Improving a nanobody against a Psychroflexus porin family protein

The target is a porin family protein from Psychroflexus: MKYTTALVIIFLTFLSPGTIAQEQNSTLEYGAKFGLSISEFKGAENLKSLRSTFTAGLISEYSLTEKYALQLELLYSRQGSTNRGNEQGSYFEDSVNLNYFNLPILGKYYINKGLAFELGPQFGYLVNATYESKQAENSNKINVDDDFEKLDMSISAGISYKTDWGFLVGARYSLGLNNINDGFNFESSNLNNAVFQLYFGYLIK

The starting nanobody, numbered sequentially along its chain, is: DVQLQESGGGLVQAGGSLRLSCAASGSINSFLRTGWWRQAPGKEREFVARINRADDTELADSVKGRFTISIDSAENTLALQMNRLKPEDTAVYYCFAWRFQNYWGQGTQVTVSS

Modelled complex:
Amino acid sequence: MKYTTALVIIFLTFLSPGTIAQEQNSTLEYGAKFGLSISEFKGAENLKSLRSTFTAGLISEYSLTEKYALQLELLYSRQGSTNRGNEQGSYFEDSVNLNYFNLPILGKYYINKGLAFELGPQFGYLVNATYESKQAENSNKINVDDDFEKLDMSISAGISYKTDWGFLVGARYSLGLNNINDGFNFESSNLNNAVFQLYFGYLIK
Amino acid sequence: DVQLQESGGGLVQAGGSLRLSCAASGSINSFLRTGWWRQAPGKEREFVARINRADDTELADSVKGRFTISIDSAENTLALQMNRLKPEDTAVYYCFAWRFQNYWGQGTQVTVSS
């Protein structure tokens, strides 16, 4: 928690006009991003239904060479999964909703001037978690923050296309590497986030 | 390793009552959904009752009004109170729990004599 606050402060300091103000260097681009996401959990039984979600936030890209760049993002991301089942004619739907601040740190390789591959780690901090249950016509929602690890570490890979005027579009898959199931009171099965994202954004120089 | 253990089964006269309990190797409140199923001789396993962590309950039509499912946090157990028992309630009763994986108990026999 203390380290997350420090990281946000450091990130905001680097993005402040005072840090990069007056610079017309074309090697640094920054802007905003919005993505539509499909998420699930890997390793769970009966939790195979995809959940449509979104992500949004700030991105920056620093060009290292004509072909290589480093991209740093700070995203708010809604993730999770849905469990739908039928217990002999008694239908139910459970949704587990996880909200994260995500920090992707990606290397980009430009195949040509617009098209790039991206790859790198993503560090997520759980803001809150909820469990929503629907049985017949009833729907109840409870907080389950304590059932999940705060830290989500994942690997992200994807492709993107950036235009000359700064429009960005891409697809990304992020796969969690650590078990987020915090079941201290019984042996926990591996549970990993998995998110597919279609995104667009706009970068300025 | 998650283990569920049923208790409280036995022989009871028709019209009587019986209370089943299910203990987990950890906290029962760690599960998102728990419940009871039963299997009578010569029949397939059938749903009896379930309860989730938000205290939403669902009971099979055959037991509505007679059975009550609850979580006893003080005893760390899932309970099934069975009242006005009938011979057709005779079965092995299984505790069920879900937290991203399915967990089943080994079962406890309930026999209702006429």

All structures and outcomes here are computed rather than measured, so every verdict on binding is a prediction.

Problem: What does Ser27Tyr+Asn102Arg do to the starting nanobody, our first incumbent?

Solution: Predicted affinity falls sharply. In the incumbent, Asn102 in CDR3 hydrogen-bonds to target Glu45 and Asn46, while Ser27 in CDR1 only grazes the surface. The candidate cannot be placed reliably on the target, so neither mutation can be singled out.

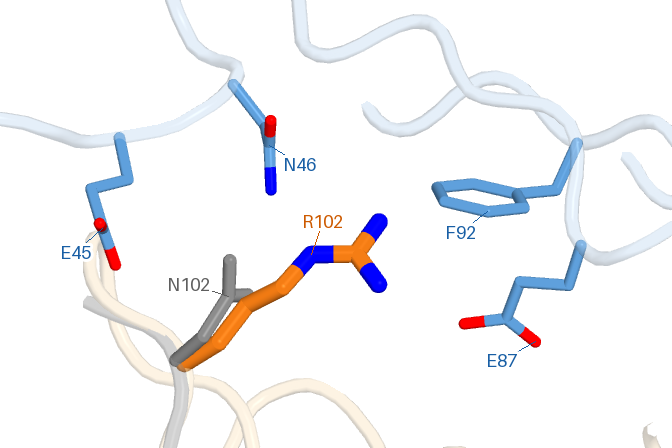
Asn102Arg is overlaid on the incumbent's pose near target Glu45 and Asn46, with the old side chain gray, the new one orange and target residues blue. The close-ups each come from a single predicted structure, whose polar contacts are dashed; some don't hold up in repeat predictions, and the text doesn't count them.

Problem: How does Phe100Leu+Tyr103Leu, in CDR3, fare?

Solution: It is predicted to bind much more weakly. The incumbent's Phe100 nestles among target Phe41, Leu47, Phe148 and Leu191, whereas Tyr103 is peripheral. Leucine may fill that hydrophobic patch less well, but no dependable model of the complex emerges to confirm this.

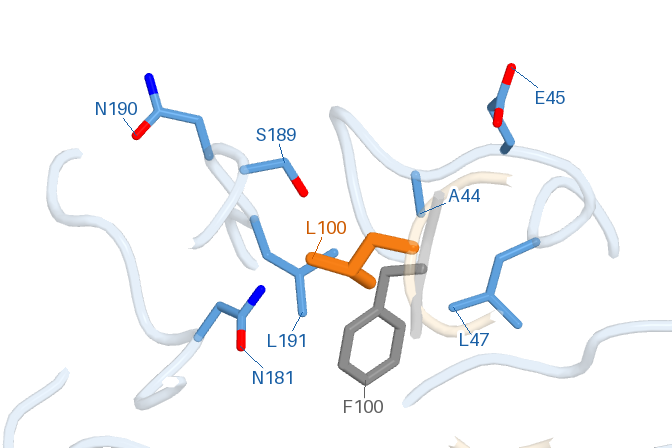
Phe100Leu is superimposed on the incumbent's pose beside target Ala44, Leu47 and Leu191.

Problem: What follows from Phe31Met+Leu32Val in CDR1?

Solution: Predicted binding is far weaker. The incumbent rests Phe31 against target Phe186 and Leu32 against target Tyr131. The shorter valine might lose its reach, though the candidate's placement is too uncertain to tell.

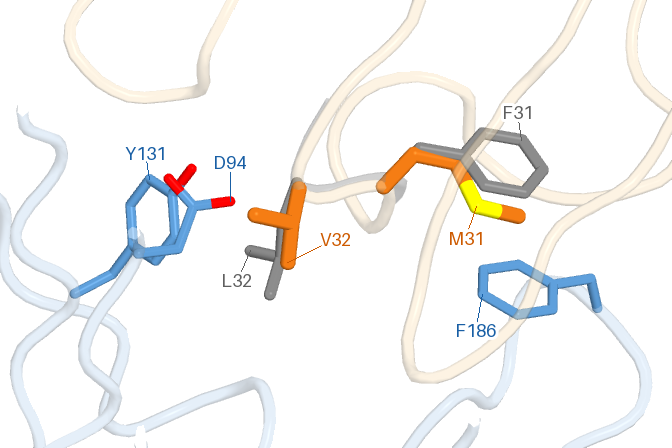
Phe31Met+Leu32Val is laid over the incumbent's pose with target Asp94, Tyr131 and Phe186.

Problem: How does Phe31Leu+Arg99Trp compare with the incumbent?

Solution: It is predicted to bind more tightly and becomes the incumbent. In CDR3, Arg99 gives up a salt bridge to target Asp147, but Trp99 lies against target Asp147, Asn181, Phe184 and Leu191. Binder residue 31 switches from target Phe186 to Phe184. The broad indole may repay the lost charge pair, although the mutations are not tested separately.

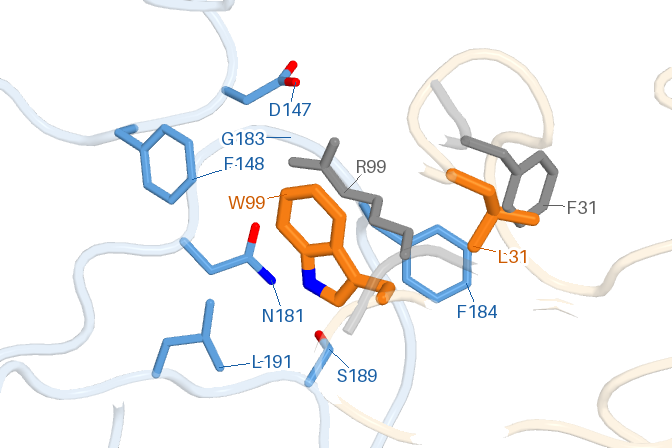
Phe31Leu+Arg99Trp appears with target Asp147, Asn181, Phe184 and Leu191.

Problem: What is the effect of Arg50Phe+Tyr103Phe?

Solution: Predicted affinity falls. Arg50 in CDR2 forms a salt bridge with target Glu87 and a hydrogen bond with Gln135. Phenylalanine touches target Phe92 and Gln135 but can make neither bond. Binder residue 103 keeps its contact with target Phe186, making the lost polar bonds the likelier cause.

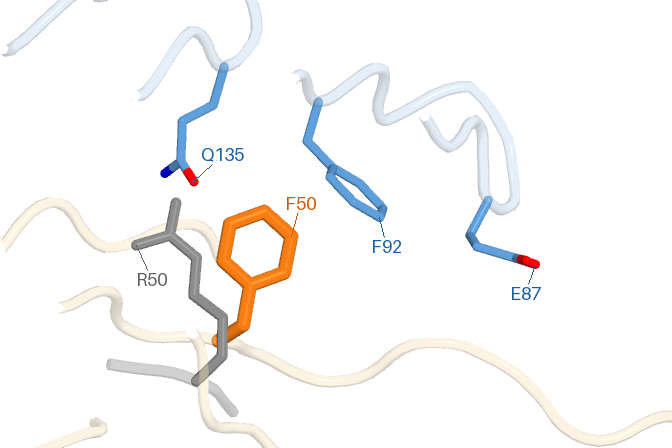
Arg50Phe is shown with target Glu87, Phe92 and Gln135.

Problem: What happens with Ser30Asn+Asp56Trp?

Solution: The pair is predicted to impair binding severely. Binder residue 30 meets target Phe184 either way. In CDR2, Trp56 spreads over target Asn138, Ser139 and Asn140 but lacks aspartate's hydrogen bond to Asn140. A bulky ring may suit this polar stretch poorly.

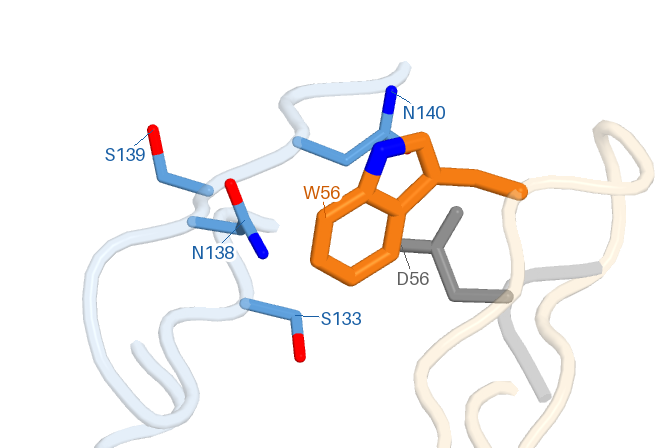
Asp56Trp is drawn beside target Asn138, Ser139 and Asn140.

Problem: What does Trp99Pro do on its own?

Solution: Predicted affinity falls steeply, and no trustworthy pose is found. The mutation removes the ring that contacts target Asp147, Asn181, Phe184 and Leu191. Proline also restricts the backbone and may distort CDR3.

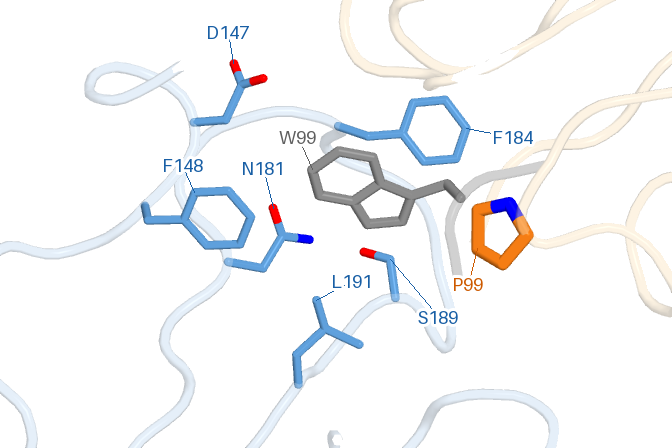
Trp99Pro is overlaid on the incumbent's pose near target Asp147, Asn181, Phe184 and Leu191.

Problem: How does the candidate Ser30Arg+Glu58Phe fare?

Solution: Predicted affinity rises, and both mutations join the incumbent. Where Ser30 touches target Phe184, Arg30 reaches a salt bridge with target Asp147 and a hydrogen bond to the backbone of Asp146. In CDR2, Glu58 has no lasting partner, but Phe58 leans on target Glu87 and Ser90. Both changes plausibly suit an acidic surface, and their shares of the gain are unknown.

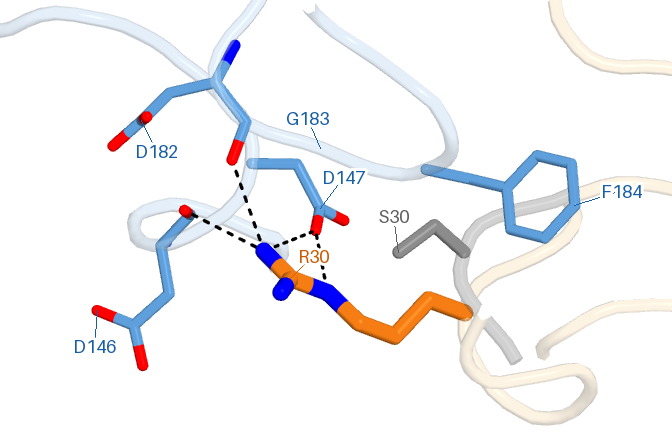
Ser30Arg appears with target Asp146, Asp147, Gly183 and Phe184.

Problem: What does Leu32Phe change?

Solution: Predicted binding is stronger, making this candidate the incumbent. Phe32 keeps leucine's packing and backbone hydrogen bond with target Tyr131 and also reaches target Val96. The larger ring probably fills this hydrophobic site better.

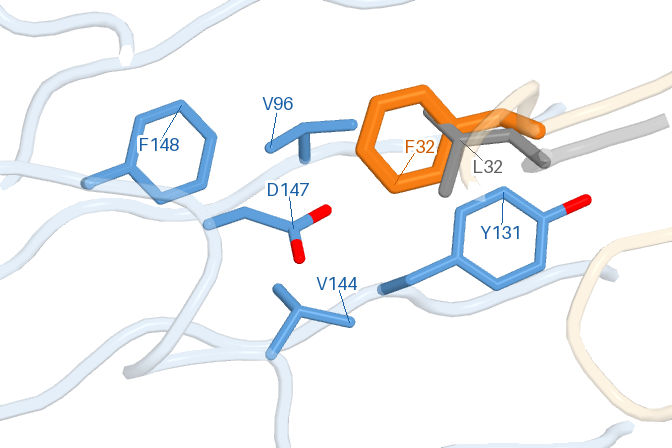
Leu32Phe is shown among target Val96, Tyr131, Val144 and Phe148.

Problem: What comes of Phe96Tyr+Phe100Trp in CDR3?

Solution: The candidate is predicted to bind far more weakly. Binder residue 96, previously without a steady partner, gains a hydrogen bond to target Glu87. Trp100 keeps target Phe41, Phe148 and Leu191 but trades Ser81 and Val96 for Ala44 and Leu47, and adds backbone hydrogen bonds. The indole may be too bulky to sit as phenylalanine does, though the contacts alone do not explain so large a loss.

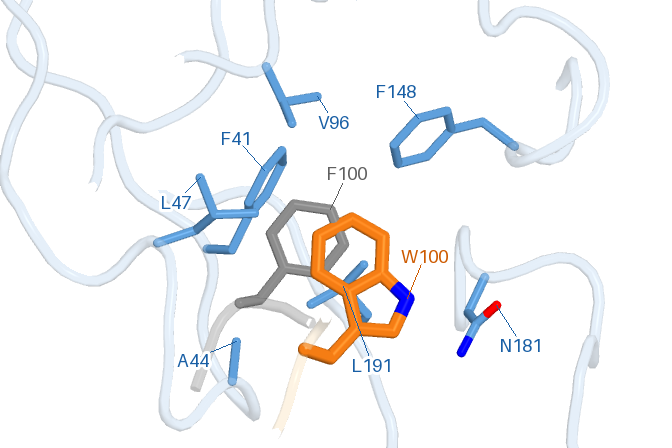
Phe100Trp is drawn with target Phe41, Leu47, Val96, Phe148 and Leu191.

Problem: How does Arg53Asn in CDR2 affect the design?

Solution: It is predicted to impair binding greatly. Arg53 lies along target Tyr131 and Ile142 and forms a salt bridge with Asp147. The short, neutral asparagine retains only Ile142, and the nanobody shifts on the target, suggesting that arginine's length and charge anchor it.

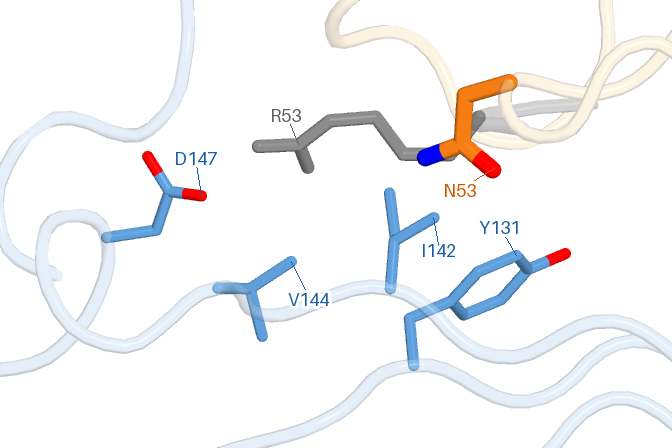
Arg53Asn appears beside target Tyr131, Ile142 and Asp147.

Problem: What is the result of Phe32Gly?

Solution: Predicted binding is much weaker. Gly32 preserves the backbone hydrogen bond to target Tyr131 but has no side chain to press against that residue or target Val96. Together with Leu32Phe, this suggests that hydrophobic bulk matters here.

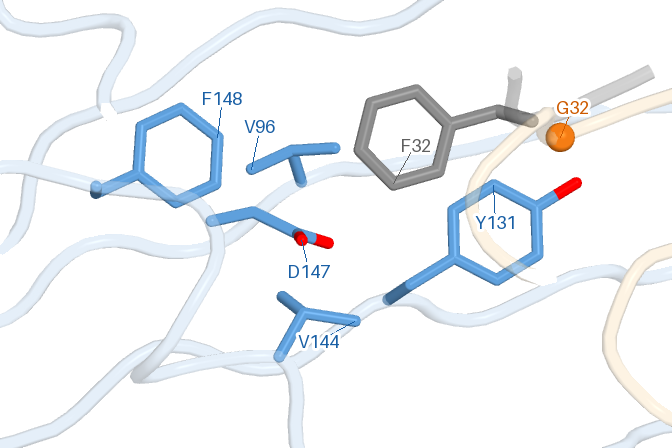
Phe32Gly is shown with target Val96, Tyr131 and Phe148.

Problem: Where does Phe58Leu+Trp99Leu stand against the incumbent?

Solution: Predicted affinity is essentially unchanged, and the incumbent stays. Leu58 only brushes the target, losing phenylalanine's packing against Glu87 and Ser90. Leu99 keeps target Phe184 and picks up Phe186 in place of Asn181, Ser189 and Leu191. New hydrogen bonds from binder Ser27 to target Asn185 may help compensate, so neither ring appears indispensable.

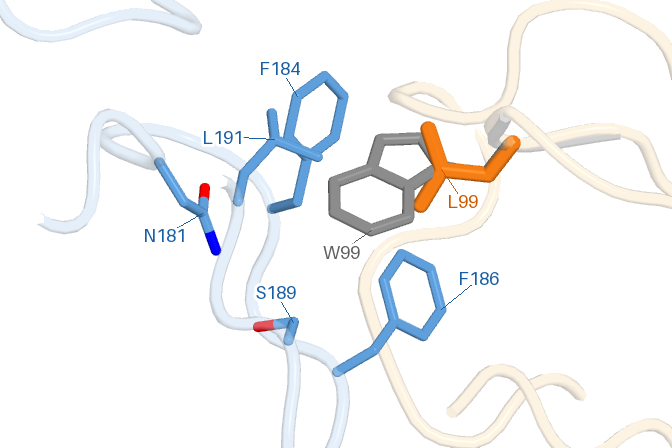
Trp99Leu is drawn near target Asn181, Phe184, Phe186 and Leu191.

Problem: What does Phe96Tyr+Phe100Leu do?

Solution: It is predicted to bind more weakly. Binder Tyr96 gains a hydrogen bond to target Asn83, and Leu100 still meets target Phe41, Val96, Phe148 and Leu191, perhaps less snugly than a ring. The loss is milder than with Phe96Tyr+Phe100Trp, so leucine seems better tolerated than tryptophan, but the shared tyrosine could contribute to both results.

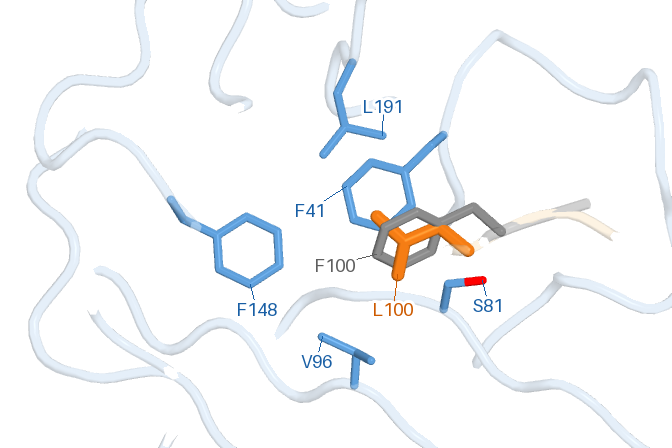
Phe100Leu appears among target Phe41, Ser81, Val96, Phe148 and Leu191.

Problem: How does Ser27His+Arg53Ser turn out?

Solution: Predicted affinity falls a long way. His27 makes closer contact with target Phe184, but Ser53 loses the salt bridge to target Asp147 and scarcely reaches Tyr131 and Ile142. Given the result for Arg53Asn, the missing arginine is the probable cause.

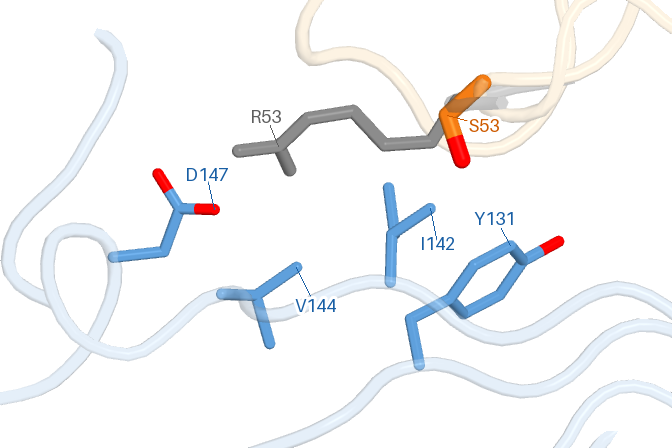
Arg53Ser is shown beside target Tyr131, Ile142 and Asp147.

The best design overall carries Ser30Arg+Phe31Leu+Leu32Phe+Glu58Phe+Arg99Trp. Its interface is modelled with confidence, and it is predicted to bind far more tightly than the starting nanobody: DVQLQESGGGLVQAGGSLRLSCAASGSINRLFRTGWWRQAPGKEREFVARINRADDTFLADSVKGRFTISIDSAENTLALQMNRLKPEDTAVYYCFAWWFQNYWGQGTQVTVSS

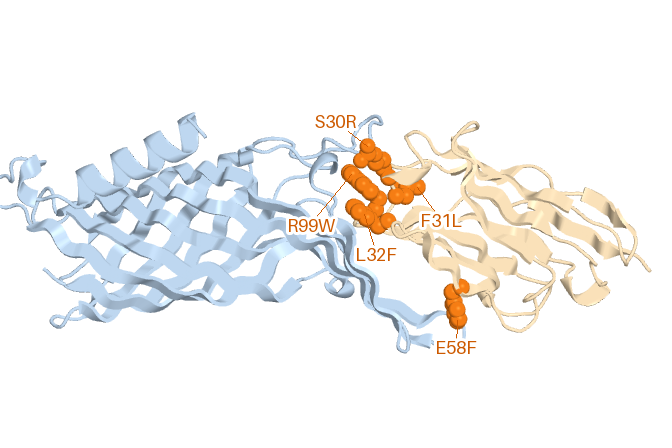
The whole final complex shows the target in pale blue and the binder in pale orange, with side chains that differ from the start as orange spheres.

The predictions favor a binder that combines fitted hydrophobic side chains with arginines facing the target's acidic residues. Binder position 32 does best with phenylalanine against target Val96 and Tyr131. Phe100 sits among target Phe41, Val96, Phe148 and Leu191, and every candidate replacing it fares worse, though always alongside another mutation. Binder Leu31 and Trp99 cover target Phe184, and Phe58 rests on target Glu87 and Ser90, with leucines at 58 and 99 tolerated as a pair.

For charge, the models favor binder Arg30 and especially Arg53 near target Asp147, and Arg50 near target Glu87. Binder Arg33 pairs with target Glu87 and Asp94 but is untested. The predictions argue against short neutral residues at binder position 53, glycine at 32 and proline at 99. On the less direct evidence of paired mutations, they also discourage aromatic rings at 50 and 56, tryptophan at 100 and arginine at 102.